The target is an Imm33-like domain-containing protein from Corynebacterium.

Target sequence: MDKAAEICKKYGSAFDYPKPGTRIAIALKTLGKIPTYGLREFPMTDDPNEITWFLFCGANTGEDDFFDVMCIEHIAETLPEVMPYLGLECGFRFVIDHEGYEDVYFEAPGIS

Starting nanobody, numbered sequentially along the chain: QVQLQESGGGVVGPGGSLRLACAFSGRTGSLLAVAWFRQTPGEERDFVAAIALFGGSTSYGDFVEGRFTITRDNAKNTVNLQMNFLKPEDTADYYCAAKSPFSSSAEYDYWGQGTQVTVSS

A model of the two together, with the target as the first chain:
Amino acid sequence: MDKAAEICKKYGSAFDYPKPGTRIAIALKTLGKIPTYGLREFPMTDDPNEITWFLFCGANTGEDDFFDVMCIEHIAETLPEVMPYLGLECGFRFVIDHEGYEDVYFEAPGIS
Amino acid sequence: QVQLQESGGGVVGPGGSLRLACAFSGRTGSLLAVAWFRQTPGEERDFVAAIALFGGSTSYGDFVEGRFTITRDNAKNTVNLQMNFLKPEDTADYYCAAKSPFSSSAEYDYWGQGTQVTVSS
Repeated sequence: MDKAAEICKKYGSAFDYPKPGTRIAIALKTLGKIPTYGLREFPMTDDPNEITWFLFCGANTGEDDFFDVMCIEHIAETLPEVMPYLGLECGFRFVIDHEGYEDVYFEAPGIS
Repeated sequence: QVQLQESGGGVVGPGGSLRLACAFSGRTGSLLAVAWFRQTPGEERDFVAAIALFGGSTSYGDFVEGRFTITRDNAKNTVNLQMNFLKPEDTADYYCAAKSPFSSSAEYDYWGQGTQVTVSS
């Protein structure tokens, strides 16, 4: 059973799982904090390889070098709990924790 | 939390060049993208150029036609717009804008005050 497909169905997202080797932004300095945030941003440029997934825990401090870049294969080793959510299409956001909290929502660009 | 300040605007003749700068300060380490927009009175803002701060991807509005180049200054929290072969139609207020990952609002969260570019013959 593919939990990523179930999550997309539950929240009304197309299923758009990143291909192998896709680069993802992750704030490694925040690992271990609660909750875990994921944001899939619409591309801001015409580059088909533009990074669209941004992951962090706790709070966005805005400090220098907040985000690191990793391929999706290393995300699976580093922050496995996000893997079922990575199939959510651009515009989706999630907040999860270790106690089963789950908040998934869509943020359309330029409409709000 | 984040402040944007444009500079480099001014008056130039047709065919001239200007270099705009957008300096960003505050809690800037997680900004995702910076863009330039322009606006003339009574019109909607037009997209000029964007740069993704992770990976360096860029894009340009159709009217740019290869004349402008957006870059990031790696040594500073600054994004520059080199504008060459300027035309009277490029006369506008130029705004920089930035996108952060935690916003639930419009596409760009932070906006500068603008810098006027005037191209006159």

Every structure and binding outcome here is computed, and none has been measured.

The first mutant combines S59A in the binder's CDR2 with E107R in its CDR3, and predicted binding is reduced. Originally, S59 hydrogen-bonds to the backbone of target M44 and rests against T45 and D46, whereas binder E107 only grazes the target. The mutant cannot be placed reliably, so the lost serine hydroxyl is only a possible cause. The starting design remains the incumbent.

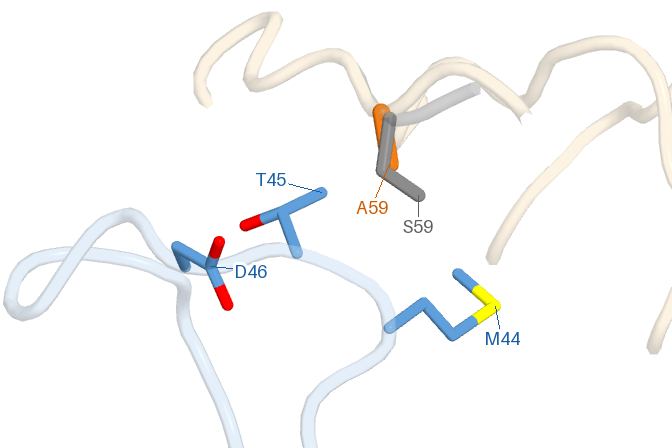
S59A beside target M44, T45 and D46, with the old side chain gray, the new one orange and target residues blue. Each close-up shows one of several predicted models, with close polar atoms joined by dashes; some don't hold up in repeat predictions, and the text doesn't count them.

The binder mutation F54I, in CDR2, is predicted to stabilize the complex greatly. Isoleucine meets the same target residues as phenylalanine did, F54 and F67, while elsewhere binder R27 stops packing against target G62 and binder K99 loses its salt bridge to target E41. A smaller, branched hydrophobe may fit this aromatic patch more comfortably, but the contacts do not explain so large a gain. This mutant becomes the incumbent.

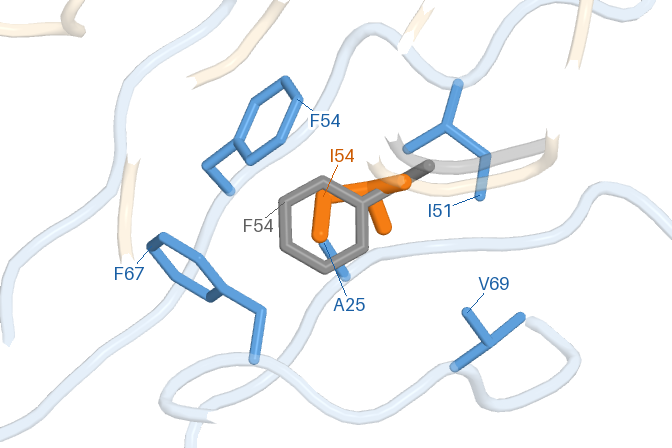
Binder F54I among target A25, I51, F54, F67 and V69.

Adding G55N and S105R makes the nanobody far less likely to bind, by the model. In the incumbent, the G55 backbone hydrogen-bonds to target R23, and S105 lies against target F42 while bonding to the backbone of target E107. No dependable pose emerges for the mutant. Either larger residue might crowd its site, and neither is kept.

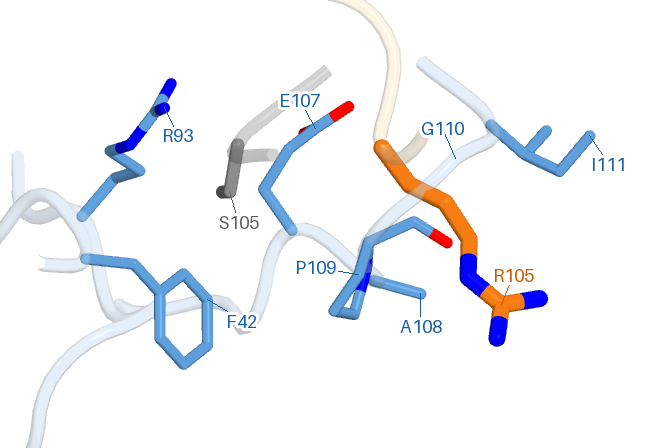
S105R, laid onto the incumbent's pose, near target F42, R93 and E107.

With S57I and S104P, predicted binding is reduced. Isoleucine preserves the packing of binder S57 against target T45, D47 and E50 but cannot supply its hydrogen bond to D47, and position 104 remains peripheral. The K99 salt bridge returns, although binder S30, A52 and S59 lose some packing. This acidic loop may be a poor home for a hydrophobe, or proline may constrain CDR3; both mutations are discarded.

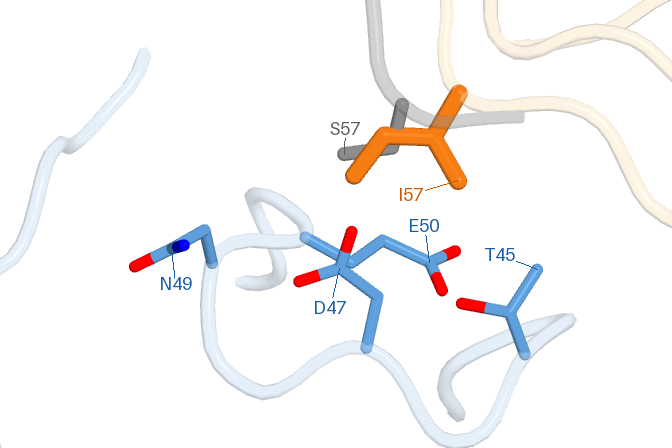
S57I alongside target T45, D47, N49 and E50.

The pair S30W and G55Q is predicted to destabilize the complex. Binder S30 hydrogen-bonds to target N60 and sits against F67, whereas tryptophan merely brushes F67, and the backbone bond from binder T28 to target G62 disappears. Q55 gains contact with target E50 and I51, including a hydrogen bond to the I51 backbone. The disturbance in CDR1 plausibly outweighs that gain, and the incumbent stands.

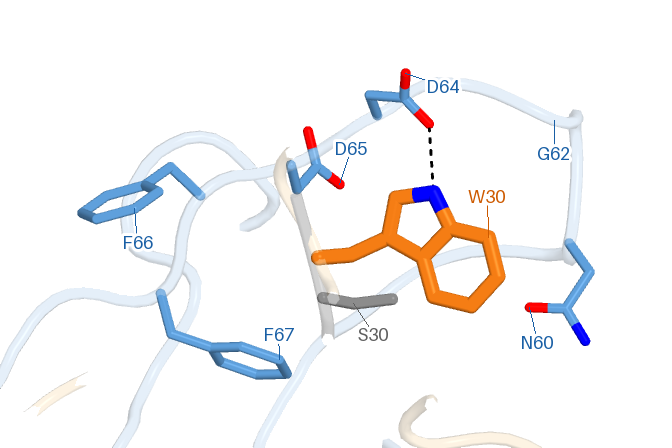
S30W with target N60, G62, F66 and F67.

Introducing F102N and Y108R into CDR3 improves predicted binding. Where F102 leaned on target N60, asparagine hydrogen-bonds to it and, through its backbone, to target R93. R108 gives up the tyrosine's contact with target M44 and approaches the like-charged R93. The pose also shifts, bringing binder L32, A50 and A97 against target F67, M44 and I111, respectively. The new bonds and packing may together account for the gain, but neither mutation can be credited alone. Both join F54I in the incumbent.

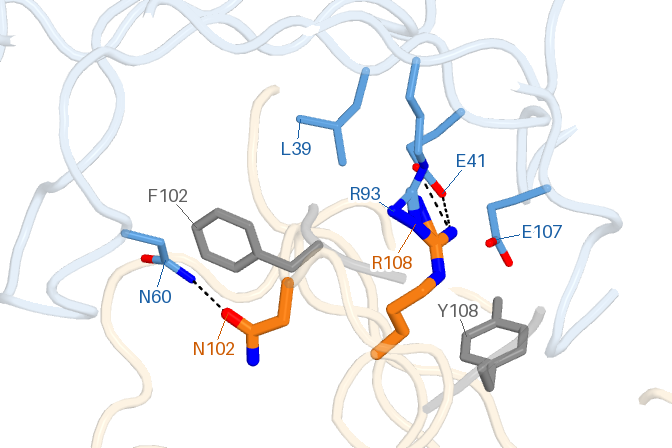
Y108R and F102N near target N60, R93 and E107, with the previous binder laid onto the new pose.

A mutant carrying S30R and P101A is less likely to bind, by the model. Arginine trades the serine's packing against target F66 and F67 for F56, and bonds to the backbone of N60. Alanine retains the proline's contact with target F67 but no longer reaches L39. Binder N102 also loses its bond to target N60, and binder A97 leaves target I111. A looser hydrophobic fit is a reasonable explanation, and the pair is dropped.

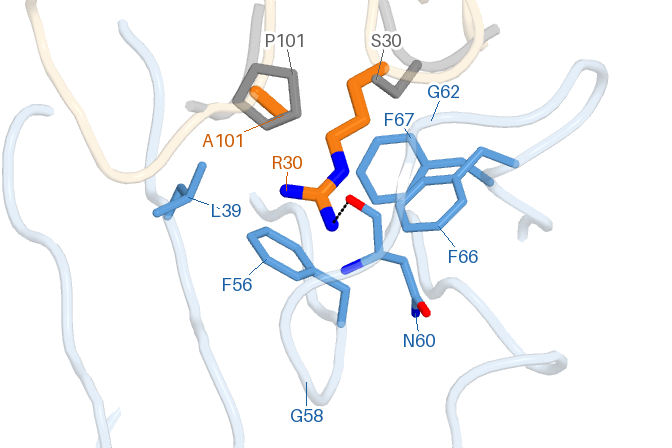
S30R and P101A amid target L39, F56, N60, F66 and F67.

K99R, in CDR3, sharply reduces predicted binding. The incumbent's lysine forms a salt bridge with target E41, hydrogen-bonds to the F42 backbone and lies against E41, M44 and I111. Arginine keeps the salt bridge and the I111 contact, but bonds to the backbone of I111 instead of F42 and leaves M44. Positive charge alone therefore seems insufficient at this site, where the shape of lysine probably matters too. K99 stays.

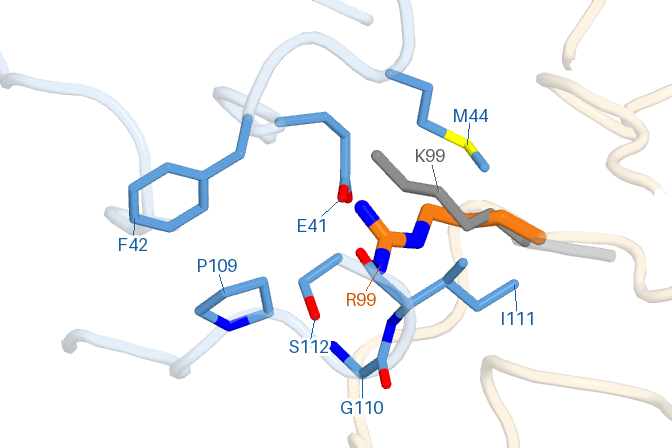
K99R surrounded by target E41, F42, M44 and I111.

Together, R27N and L32S in CDR1 are predicted to stabilize the complex. N27 stays against target G62 without the arginine's bond to the T61 backbone, and S32 touches target F54 without the leucine's contacts to E41 and F67. Among other rearrangements, binder P101 leaves target L39, meets target F54 and gains a backbone bond to N60, while binder S57 switches its hydrogen bond from target D47 to T45. The smaller residues may let neighbouring loops settle better, though their separate effects are unknown. Both are carried forward.

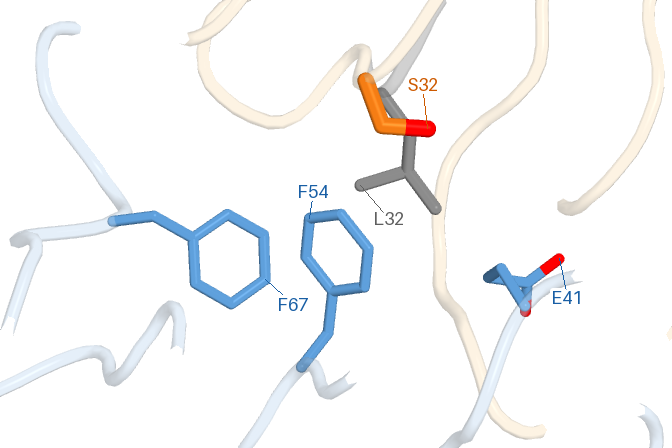
L32S facing target E41, F54 and F67.

Against this new incumbent, D109K in CDR3 makes binding much less likely, by the model. Aspartate and lysine both lie against target G110 and I111; elsewhere, binder S100 gains a bond to target N60 and binder S57 loses packing with target T45. These small changes do not explain the result. Reversing a charge next to binder R108 might be electrostatically costly, and the aspartate is retained.

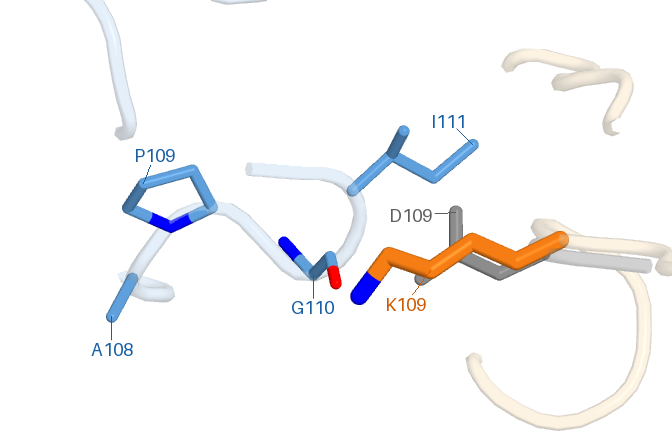
D109K next to target A108, P109, G110 and I111.

With S32L and S57N, predicted binding falls steeply. The restored leucine regains target E41 and F67, while N57 bonds to target D47 and touches E50 but abandons the serine's bond and packing with T45. Binder I54 recovers contact with the target's aromatic patch, yet binder S30, A52 and S59 each lose a packing partner. The result is compatible with a preference for serine at either position, without showing which, and both serines stay.

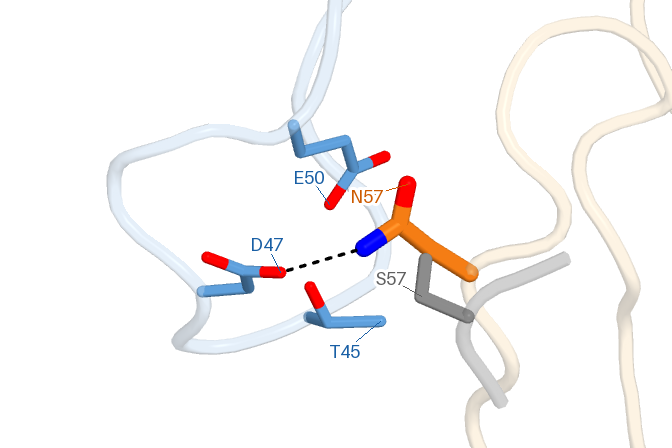
S57N beside target T45, D47 and E50.

G29H, in CDR1, is predicted to destabilize the complex. The glycine makes a backbone-to-backbone hydrogen bond with target G62, whereas histidine rests against E63 and D64 and bonds to D64. Binder T28 also loses its bond to G62, and binder S30 its hold on target N60 and F66. The new contacts apparently fail to compensate for disrupting the close pairing of the two loops, so the incumbent is kept.

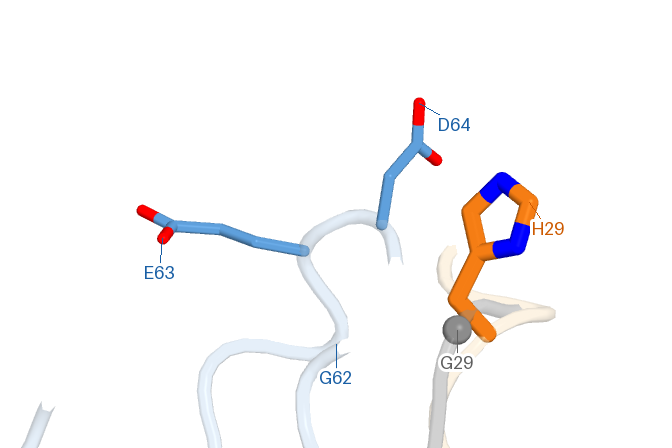
G29H with target G62, E63 and D64.

The CDR3 mutation P101R leaves the nanobody far less likely to bind, by the model. The proline rests against target F54 and F67 and hydrogen-bonds through its backbone to target N60. The mutant's placement is too uncertain to reveal new contacts, but a long, charged side chain probably suits this aromatic patch less well than a compact, nonpolar ring. The incumbent keeps its proline.

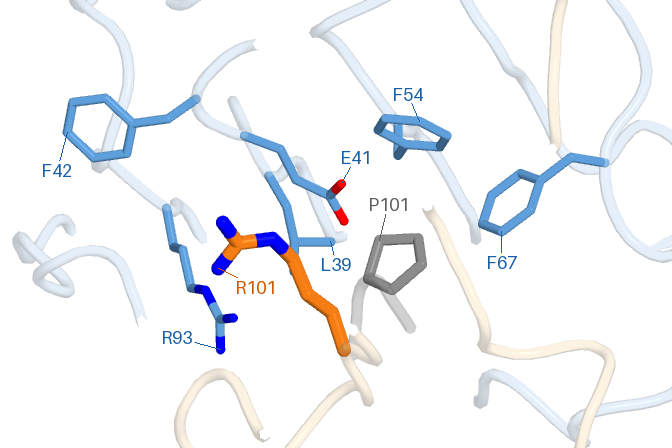
P101R among target L39, E41, F54, F67 and R93.

S59E leaves predicted binding essentially unchanged. Like serine, glutamate lies against target T45, but it hydrogen-bonds to the backbone of D46 and brings a negative charge near that aspartate. Binder S57 moves its bond from target T45 to D47, and binder A33 loses contact with target M44. Favorable and unfavorable changes may roughly cancel, and the mutation is not adopted.

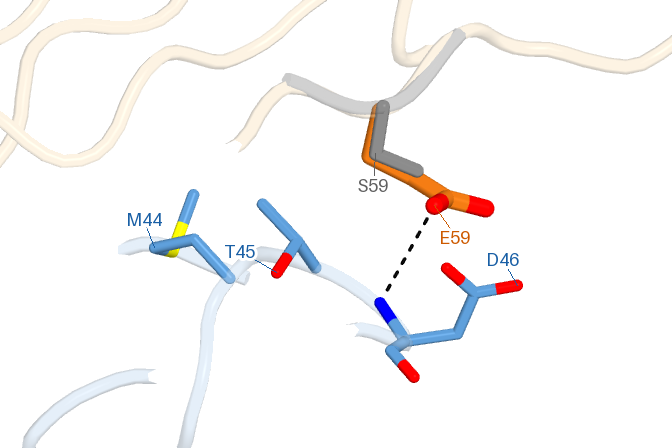
S59E near target M44, T45 and D46.

With G29S, predicted binding is greatly reduced. Serine preserves the glycine's backbone bond to target G62, adds bonds to the backbone of G62, E63 and D64, and touches D64. However, binder T28 loses its bond to G62, as it did with histidine. The contacts do not explain the size of the drop, although both substitutions suggest that glycine permits a loop conformation that side chains disturb. G29 is retained.

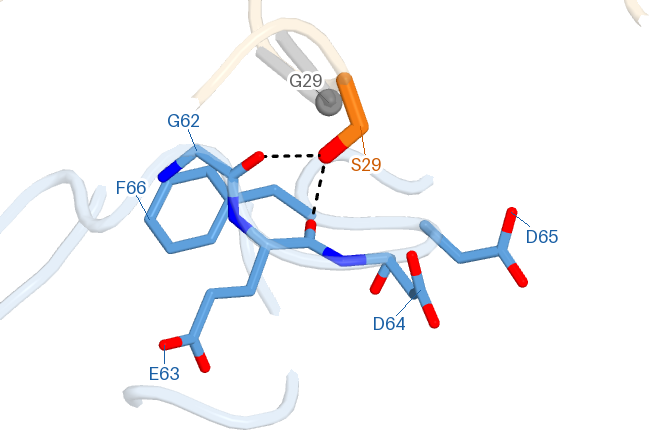
G29S along the target segment from G62 to F66.

Combining G29V with S57R is predicted to destabilize the complex severely. The mutations replace the glycine paired with target G62 and the serine that bonds to target T45 and lies against D47. The model finds no trustworthy arrangement, so new contacts cannot be assigned. Losing glycine may again be costly, and arginine may be too bulky despite the nearby acidic residues. Neither mutation is kept.

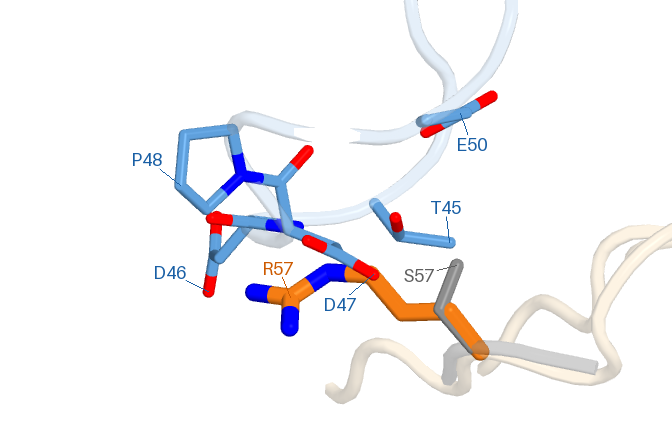
S57R, laid onto the incumbent's pose, near target T45, D46, D47 and E50.

The best design overall carries R27N, L32S, F54I, F102N and Y108R. Its interface is modelled with confidence, and its predicted binding is greatly improved over that of the starting nanobody.

Final sequence: QVQLQESGGGVVGPGGSLRLACAFSGNTGSLSAVAWFRQTPGEERDFVAAIALIGGSTSYGDFVEGRFTITRDNAKNTVNLQMNFLKPEDTADYYCAAKSPNSSSAERDYWGQGTQVTVSS

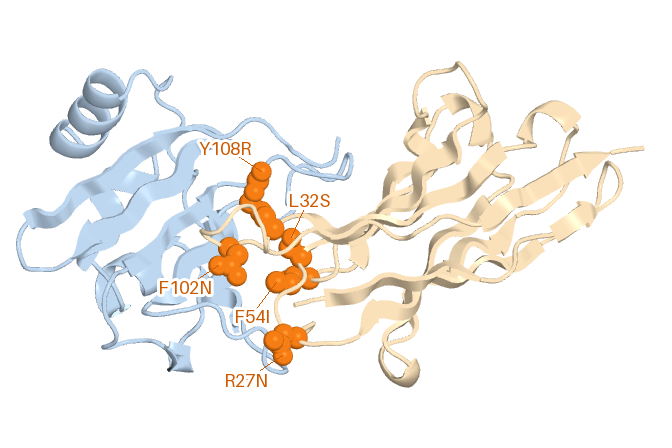
The whole final complex, with the target pale blue, the binder pale orange and side chains that differ from the start as orange spheres.

The predictions favor a binder whose CDR1 follows the target's N60 to F67 loop closely, with T28 and G29 bonding through their backbones to target G62 and a small, polar S30 bonding to N60. In CDR3 they favor lysine at 99, which engages target E41, F42, M44 and I111, proline at 101 against target F54 and F67, and aspartate over lysine at 109. Binder A97 and the framework residues F37 and W111 add packing around target I111.

In CDR2, isoleucine is preferred to phenylalanine at 54, although its direct packing does not persist in the final model. Serine at 57 appears suited to the target's acidic loop, and position 59 accepts serine or glutamate. N27 with S32, and N102 with R108, are supported only as pairs, with R108 ultimately forming a salt bridge to target E107. The predictions argue against replacing G29, placing arginine at 99 or 101, or reversing the charge at 109 and, less certainly because those mutations came in pairs, against enlarging positions 30, 55 and 57.